# Shaping a minibinder for a hemerythrin-like domain

The starting design is a 67-residue minibinder that lays two helices across the helical surface of its target, a hemerythrin-like metal-binding domain protein from Solimonas aquatica. Every structure and outcome here is computed, and none has been tested by experiment.

Target sequence: MLSFIDHYALAVGQGNSRRELIALLKQVSDYERVHRKEEEALMERLQYPGLAAHRQEHDRLMARIAELLLRVRNADEPAVRETEGLLKTSFMEHLAGPDAEFHLFLSQRRGGALRD

Starting design: SRAFRRRILRLLERLYEEQTRRVRRMAARGEITPEEAAVMLRWLTRFYNFLVRGFFENAAEEDEEEQ

The two are predicted to dock like this:
Amino acid sequence: MLSFIDHYALAVGQGNSRRELIALLKQVSDYERVHRKEEEALMERLQYPGLAAHRQEHDRLMARIAELLLRVRNADEPAVRETEGLLKTSFMEHLAGPDAEFHLFLSQRRGGALRD
Amino acid sequence: SRAFRRRILRLLERLYEEQTRRVRRMAARGEITPEEAAVMLRWLTRFYNFLVRGFFENAAEEDEEEQ
Repeated sequence: MLSFIDHYALAVGQGNSRRELIALLKQVSDYERVHRKEEEALMERLQYPGLAAHRQEHDRLMARIAELLLRVRNADEPAVRETEGLLKTSFMEHLAGPDAEFHLFLSQRRGGALRD
Repeated sequence: SRAFRRRILRLLERLYEEQTRRVRRMAARGEITPEEAAVMLRWLTRFYNFLVRGFFENAAEEDEEEQ
């Protein structure tokens, strides 16, 4: 079975893979921009103490997406492998990173008491 | 190409399945409540659907020249 990198290499010979990868990276960027605004607005309303750390992680992700976009546009083949890693990181941030900490904070508020 | 696009969609599906299994395992272990798991799954599903919808909608527009 061909890997992601092998499929990309075959598609590059046909001239479309770079555009598809750029489209994917832009979609990730668009999602993060929208998701971030929704989450941070709620965090501000609830005075979530981790808001600054959450902003920093999203800023880092956005900078990474912008870097990969530039490198993919310049035909940098290592950036293709790094795009797969970015997708994994994006899914992981929604589970184990600042988003998971915010969801735990929400659960504790609904439980009726914050604890030290 | 369509083949590469399908490869991307399969990768996204695999990642989504891996992470949903992880969330369900956390709930089964008592590390998170069922309600916390539902919220985390909702965020994962929203992210996955956003990416997949973009690929399907763009492909349909290109193929749907039409009518």

Residues belong to the binder unless marked as the target's. On the first helix, Phe4 rests against target His7 and Tyr8, while Leu11, Leu12 and Leu15 gather around target Leu87. On the second, Phe47 meets target Tyr31 and Phe91, and Leu51 meets target Val28.

## The hydrophobic face and its edges

What do Leu11Ile and Phe55Arg do to the starting design?

Prediction: Computed binding goes down. Leu11 lies against target Phe4, Glu84 and Leu87, and Phe55 against target Leu24, but the new design cannot be placed reliably. A charge beside that leucine may be costly, though either replacement could be responsible.

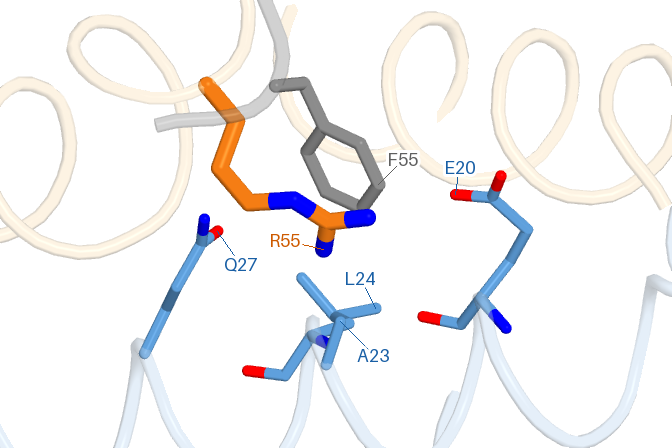
Phe55Arg, overlaid on the earlier pose near target Glu20, Ala23 and Leu24, with the old side chain gray, the new one orange and target residues blue. These views use one predicted model apiece and draw its polar contacts as dashes; some don't hold up in repeat predictions, and the text doesn't count them.

How does the starting design respond to Arg7Ala and Trp43Glu?

Prediction: It comes out far ahead, and this becomes the running best. Ala7 keeps the contact with target His7. Glu43 gives up the tryptophan's contacts with target His35 and His103 and sits near the like-charged target Glu39, so the contacts do not explain the gain.

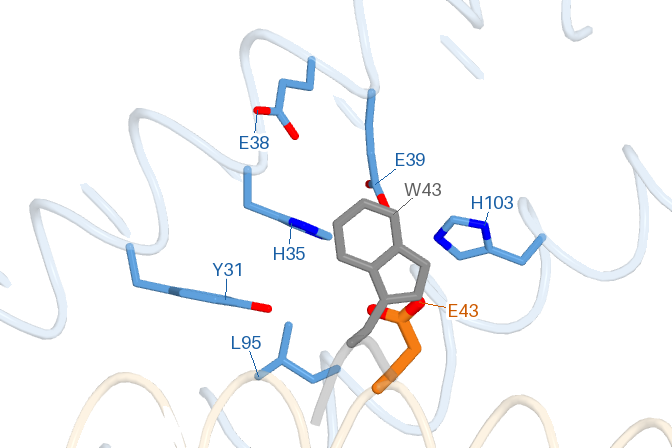
Trp43Glu among target His35, Glu39 and His103.

What about Glu35Asp with Asn58Trp?

Prediction: Predicted affinity is higher, and both are kept. Position 35 has no lasting contact either way. Unlike the asparagine, Trp58 lies across target Arg19, Glu20 and Ala23, and its broad ring plausibly helps by covering more surface. Leu12 also takes over from Phe55 against target Leu24.

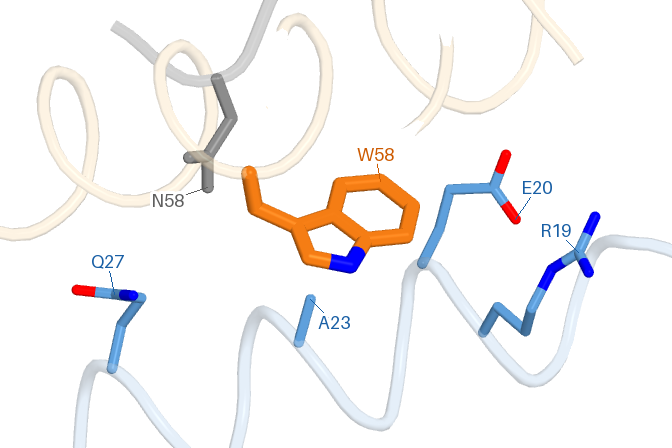
Asn58Trp beside target Arg19, Glu20 and Ala23.

What follows from Arg22Leu and Met40Gln?

Prediction: The design is much less likely to bind, by the model, and has no dependable pose. In the running best, Arg22 only grazes target Met92, and Met40 target Ala96 and Ala100. Such light contacts leave the size of the loss unexplained.

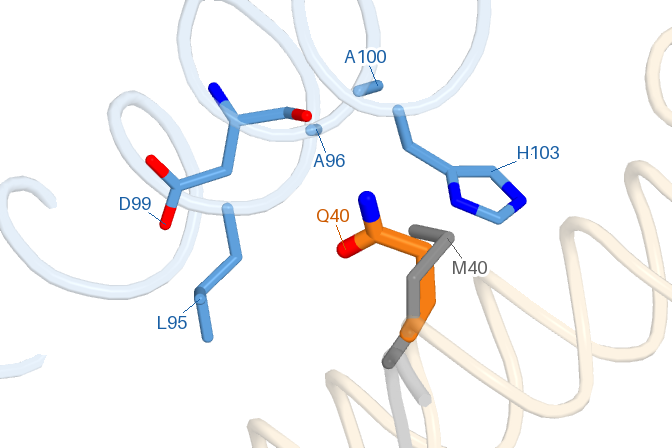
Met40Gln near target Leu95, Ala96 and Ala100.

How do Val39Asp and Glu62Lys fare?

Prediction: They are predicted to be tolerated, without gain, and are not kept. Position 39 trades contact with target His103 for a salt bridge to target Arg110. Lys62 turns a salt bridge with target Arg19 into a meeting of like charges, but Glu66 pairs with that arginine instead, perhaps compensating.

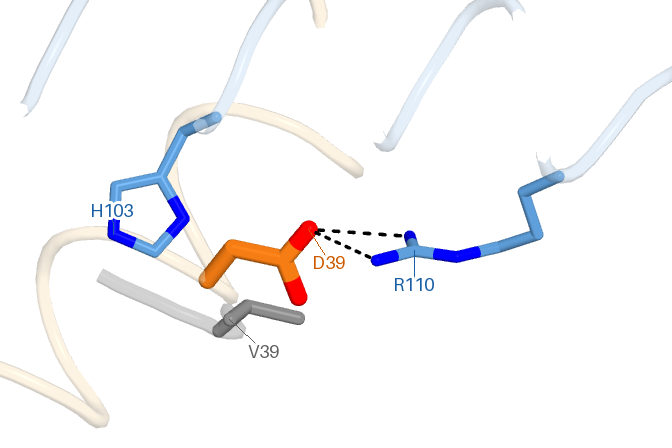
Val39Asp with target His103 and Arg110.

## The surface around target Tyr31 and Phe91

What is the effect of Tyr16Phe and Phe50Met?

Prediction: The design falls behind the running best. Either ring at position 16 merely brushes target Phe91. Phe50 covers target Asp30 and Tyr31, whereas Met50 reaches only the tyrosine, suggesting that a flat ring fits here better than a flexible chain.

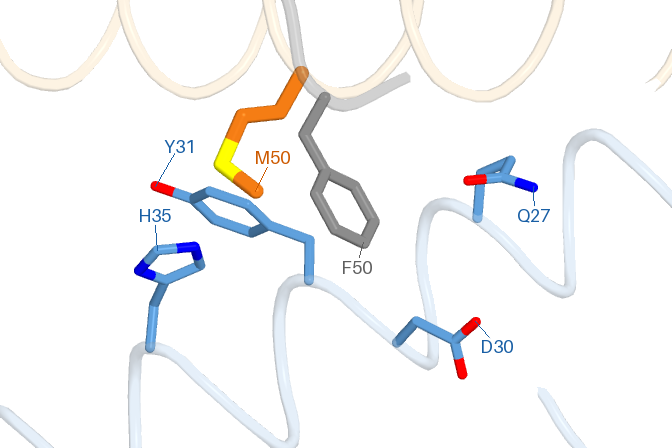
Phe50Met beside target Asp30 and Tyr31.

And Phe47Glu together with Gly54Leu?

Prediction: Computed binding drops sharply, leaving the pose uncertain. Phe47 sits against target Tyr31, Ser90 and Phe91, a largely aromatic patch where a carboxylate would probably lose water without finding a countercharge. Gly54 hardly reaches target Gln27, but added bulk there could also contribute.

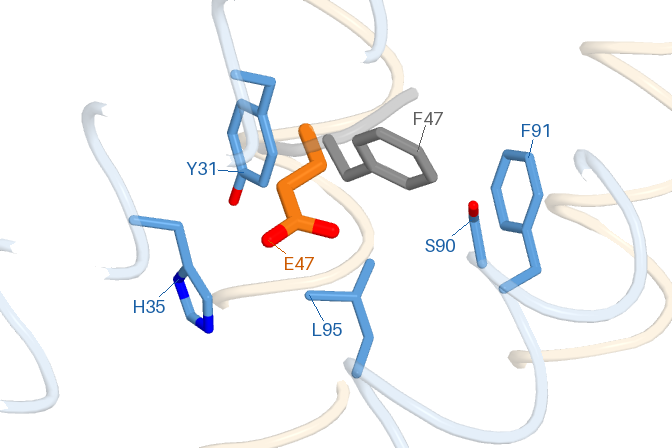
Phe47Glu, overlaid on the earlier pose near target Tyr31, Ser90 and Phe91.

Where do Gln19Asn and Val39Trp lead?

Prediction: The pair is predicted to be advantageous and is carried forward. The shorter Asn19 leaves target Phe91, stays on target Met92 and hydrogen-bonds to the backbone of target Lys88. Trp39 extends the valine's contact with target His103 to target Leu95 and Asp99. Val23 and Met40 also settle against target Met92, so the gain may have several sources.

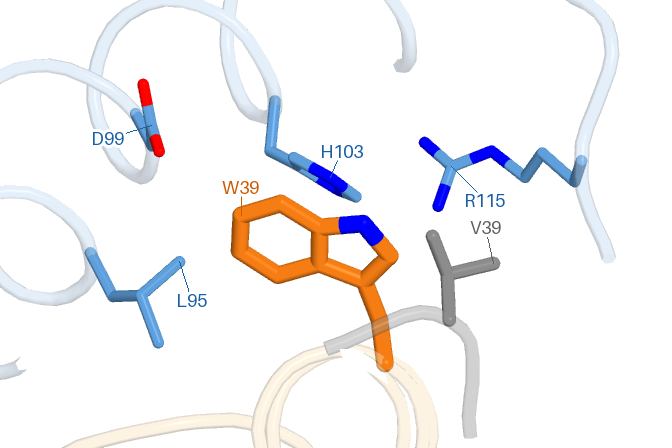
Val39Trp with target Leu95, Asp99 and His103.

What happens with Arg22Ala and Leu51Phe?

Prediction: Predicted affinity is far lower, and no trustworthy pose emerges. Arg22 by now leans on target Met92, which alanine may be too short to reach. Leu51 fits against target Gln27 and Val28, where a rigid ring may be too large.

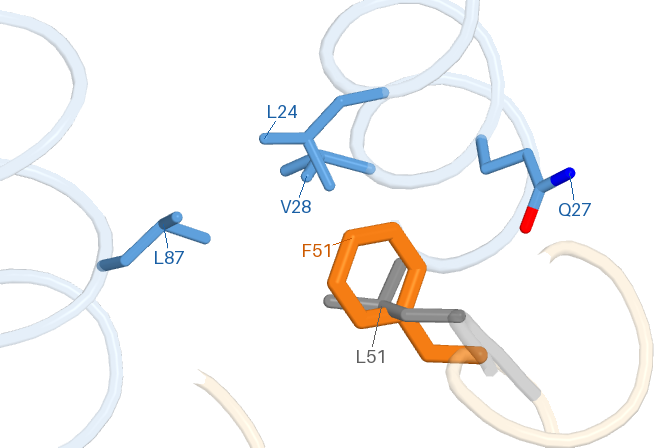
Leu51Phe near target Leu24, Gln27 and Val28.

How does a design with Phe47Ile and Phe55Leu compare?

Prediction: It comes out far behind. Ile47 still touches target Tyr31 and Phe91. Phe55 spans target Glu20, Ala23 and Leu24 in the running best, but Leu55 finds no steady partner, and Asn19 and Tyr48 lose their hydrogen bonds to the target backbone. The smaller side chains may alter how the whole binder sits.

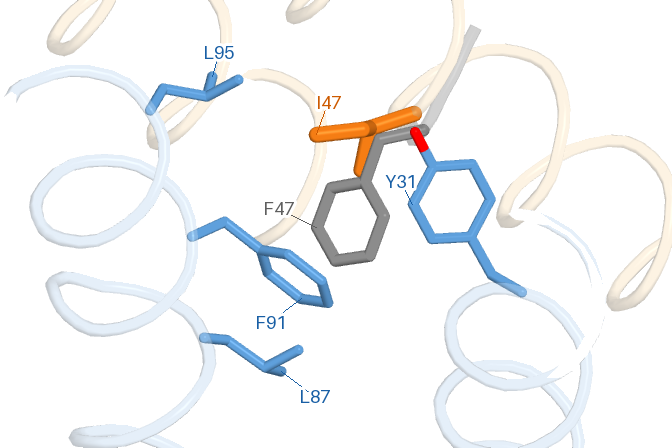
Phe47Ile among target Tyr31, Leu87 and Phe91.

What does Phe50Met do alongside Glu62Asp?

Prediction: Computed binding goes down. Asp62 preserves the salt bridge to target Arg19, while Met50 again loses target Asp30. Two setbacks sharing this replacement point toward the ring mattering, although neither tests it alone.

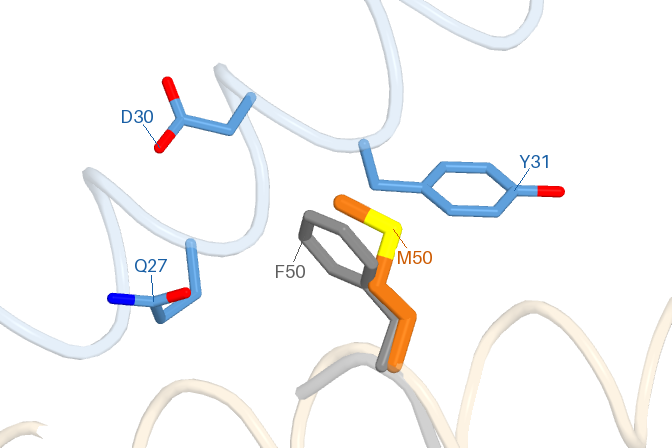
Phe50Met with target Gln27, Asp30 and Tyr31.

What comes of Arg42Tyr and Arg46Asn?

Prediction: Predicted affinity is about the same, and the running best stands. Before and after, position 42 has no stable contact and position 46 only skims target Tyr31, so neither arginine seems to contribute much.

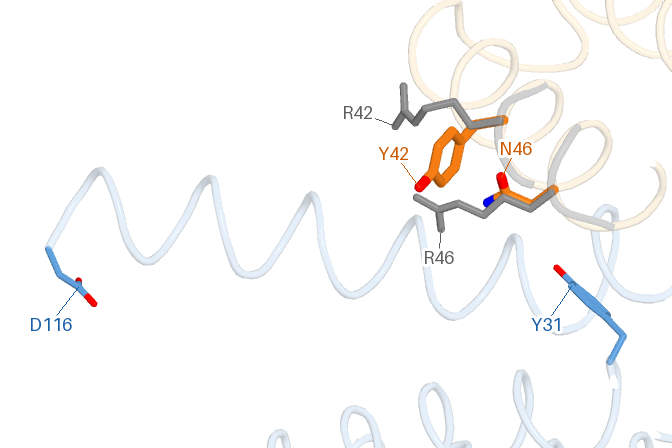
Arg42Tyr and Arg46Asn with target Tyr31 and Asp116.

## The second helix, from target His103 to Val28

How do Glu43Gln and Arg46Lys affect the design?

Prediction: It comes out level, and neither is kept. Gln43 touches target Leu95 as the glutamate does, suggesting that this contact needs no charge. Lys46 remains at the fringe of target Tyr31.

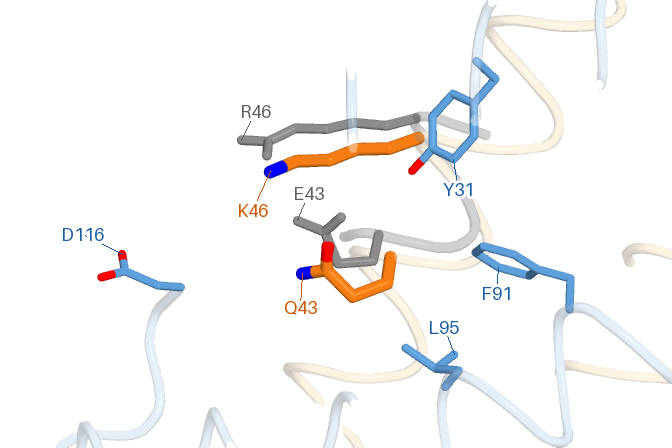
Glu43Gln and Arg46Lys near target Tyr31 and Leu95.

What if the replacements are Trp39Leu and Leu44Tyr?

Prediction: Together they are predicted to be damaging. Leu39 loses target Leu95 and Asp99 and scarcely reaches target His103. Tyr44 keeps target Phe91 but loses target Met92 and Leu95. Both uncover part of the same target helix, a likely reason for the decline.

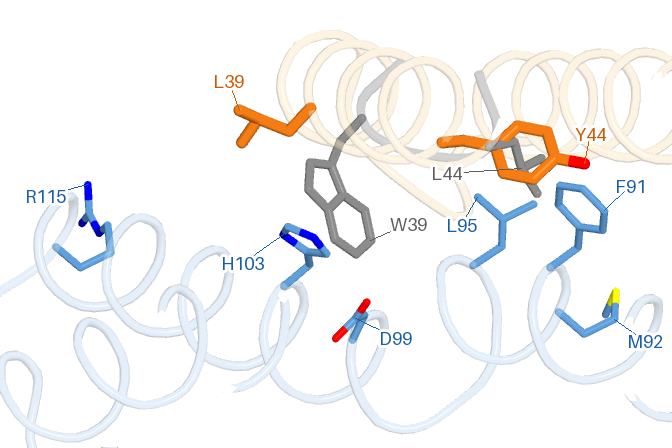
Trp39Leu and Leu44Tyr with target Phe91, Met92, Leu95 and His103.

What do Glu36Met and Leu51Val bring?

Prediction: The design is more likely to bind, by the model, and becomes the running best. Glu36 has no settled contact, whereas Met36 lies on target Ala100, His103 and Leu104, a largely nonpolar patch that should suit it. Val51 keeps the leucine's contacts with target Gln27 and Val28, and its smaller size may be what lets Phe47 reach target Val28 too.

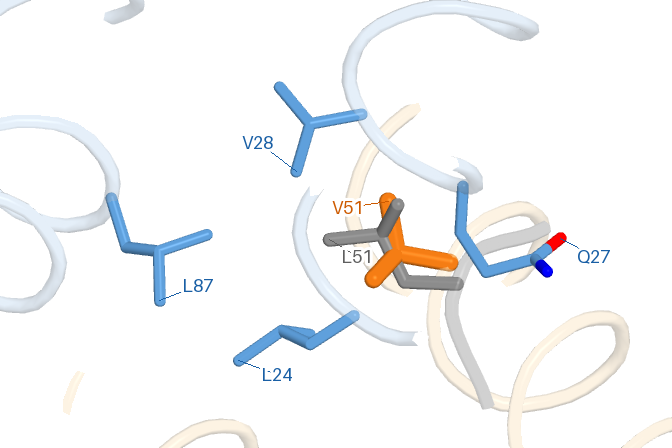
Leu51Val beside target Gln27 and Val28.

What about Glu43Lys with Val51Ile?

Prediction: Computed binding holds steady, so neither is adopted. Lys43 still meets target Leu95, and Ile51 target Gln27 and Val28. Since position 43 accepts either charge, any earlier benefit of Trp43Glu more plausibly comes from shedding bulk than from adding an acid.

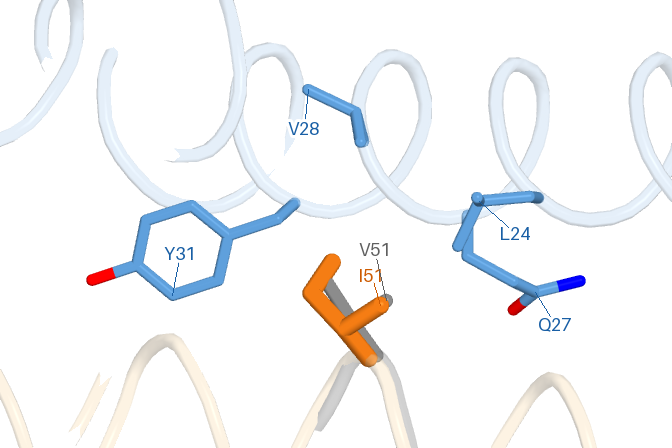
Val51Ile near target Gln27, Val28 and Tyr31.

## The surface around target Tyr8 and Leu24

How does the running best respond to Phe4Gln and Ala7Met?

Prediction: Predicted affinity is essentially unchanged, and the pair is set aside. Gln4 loses the ring's contacts with target Phe4, His7, Tyr8 and Ala11 but hydrogen-bonds to target Ser17. Met7 shifts from target His7 to target Phe4 and Tyr8, possibly restoring the lost cover.

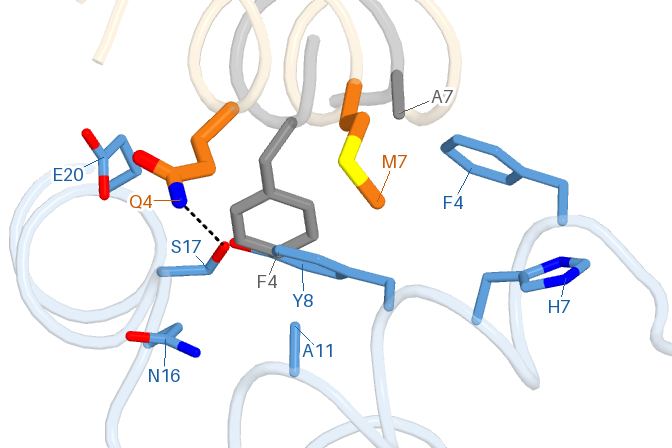
Binder Phe4Gln and Ala7Met with target Phe4, Tyr8 and Ser17.

What results from Leu12Tyr and Phe55His?

Prediction: The pair is predicted to be severely damaging. Tyr12 keeps target Leu24 but loses target Leu87, and His55 retains target Glu20 while losing target Ala23 and Leu24. Both bring polar groups to a hydrophobic patch, which probably suits them poorly.

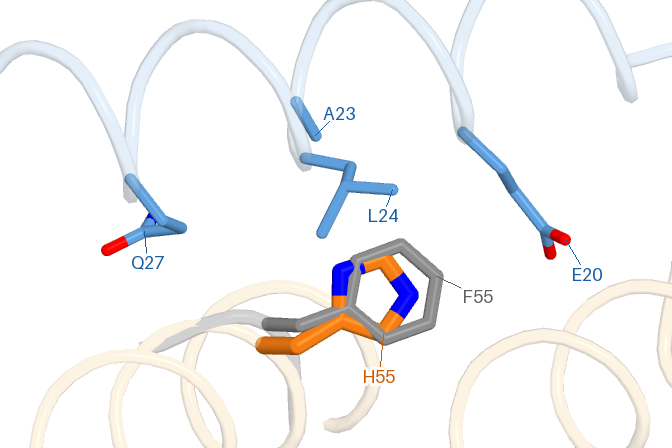
Phe55His beside target Glu20, Ala23 and Leu24.

## The whole interface

The best design overall carries Arg7Ala, Gln19Asn, Glu35Asp, Glu36Met, Val39Trp, Trp43Glu, Leu51Val and Asn58Trp. It comes out far ahead of the start in the prediction, with a confidently modelled interface.

Final design: SRAFRRAILRLLERLYEENTRRVRRMAARGEITPDMAAWMLRELTRFYNFVVRGFFEWAAEEDEEEQ

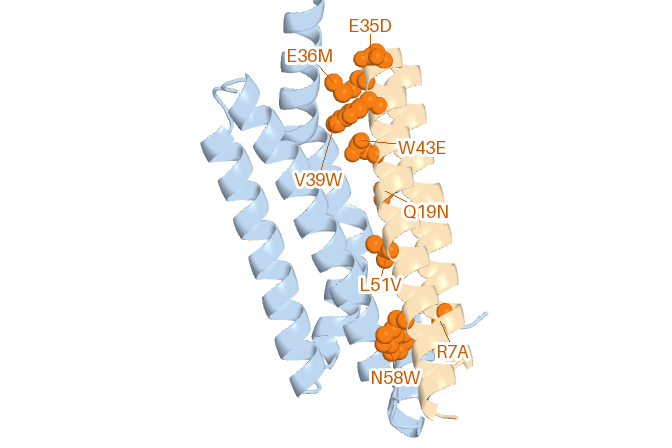
The final complex, with the target pale blue, the binder pale orange and side chains that differ from the start as orange spheres.

Because the replacements come in pairs, preferences at single positions are inferences. The predictions favor a hydrophobic center: phenylalanines at 47, 50 and 55 along the target helix bearing Leu24 and Tyr31, leucines at 12 and 44, and an aliphatic residue at 51. They also favor extending that face at both ends, with Met36 and Trp39 around target His103 and Trp58 near target Arg19. Asn19 supplies a hydrogen bond to the target backbone, and the long Arg22 appears worth keeping against target Met92.

Positions 42, 43, 46 and 62 tolerate changes of charge. The designs to avoid, by the model, put charged or polar groups into the center, shrink its aromatic rings, or crowd positions 12, 44 and 51 with new ones.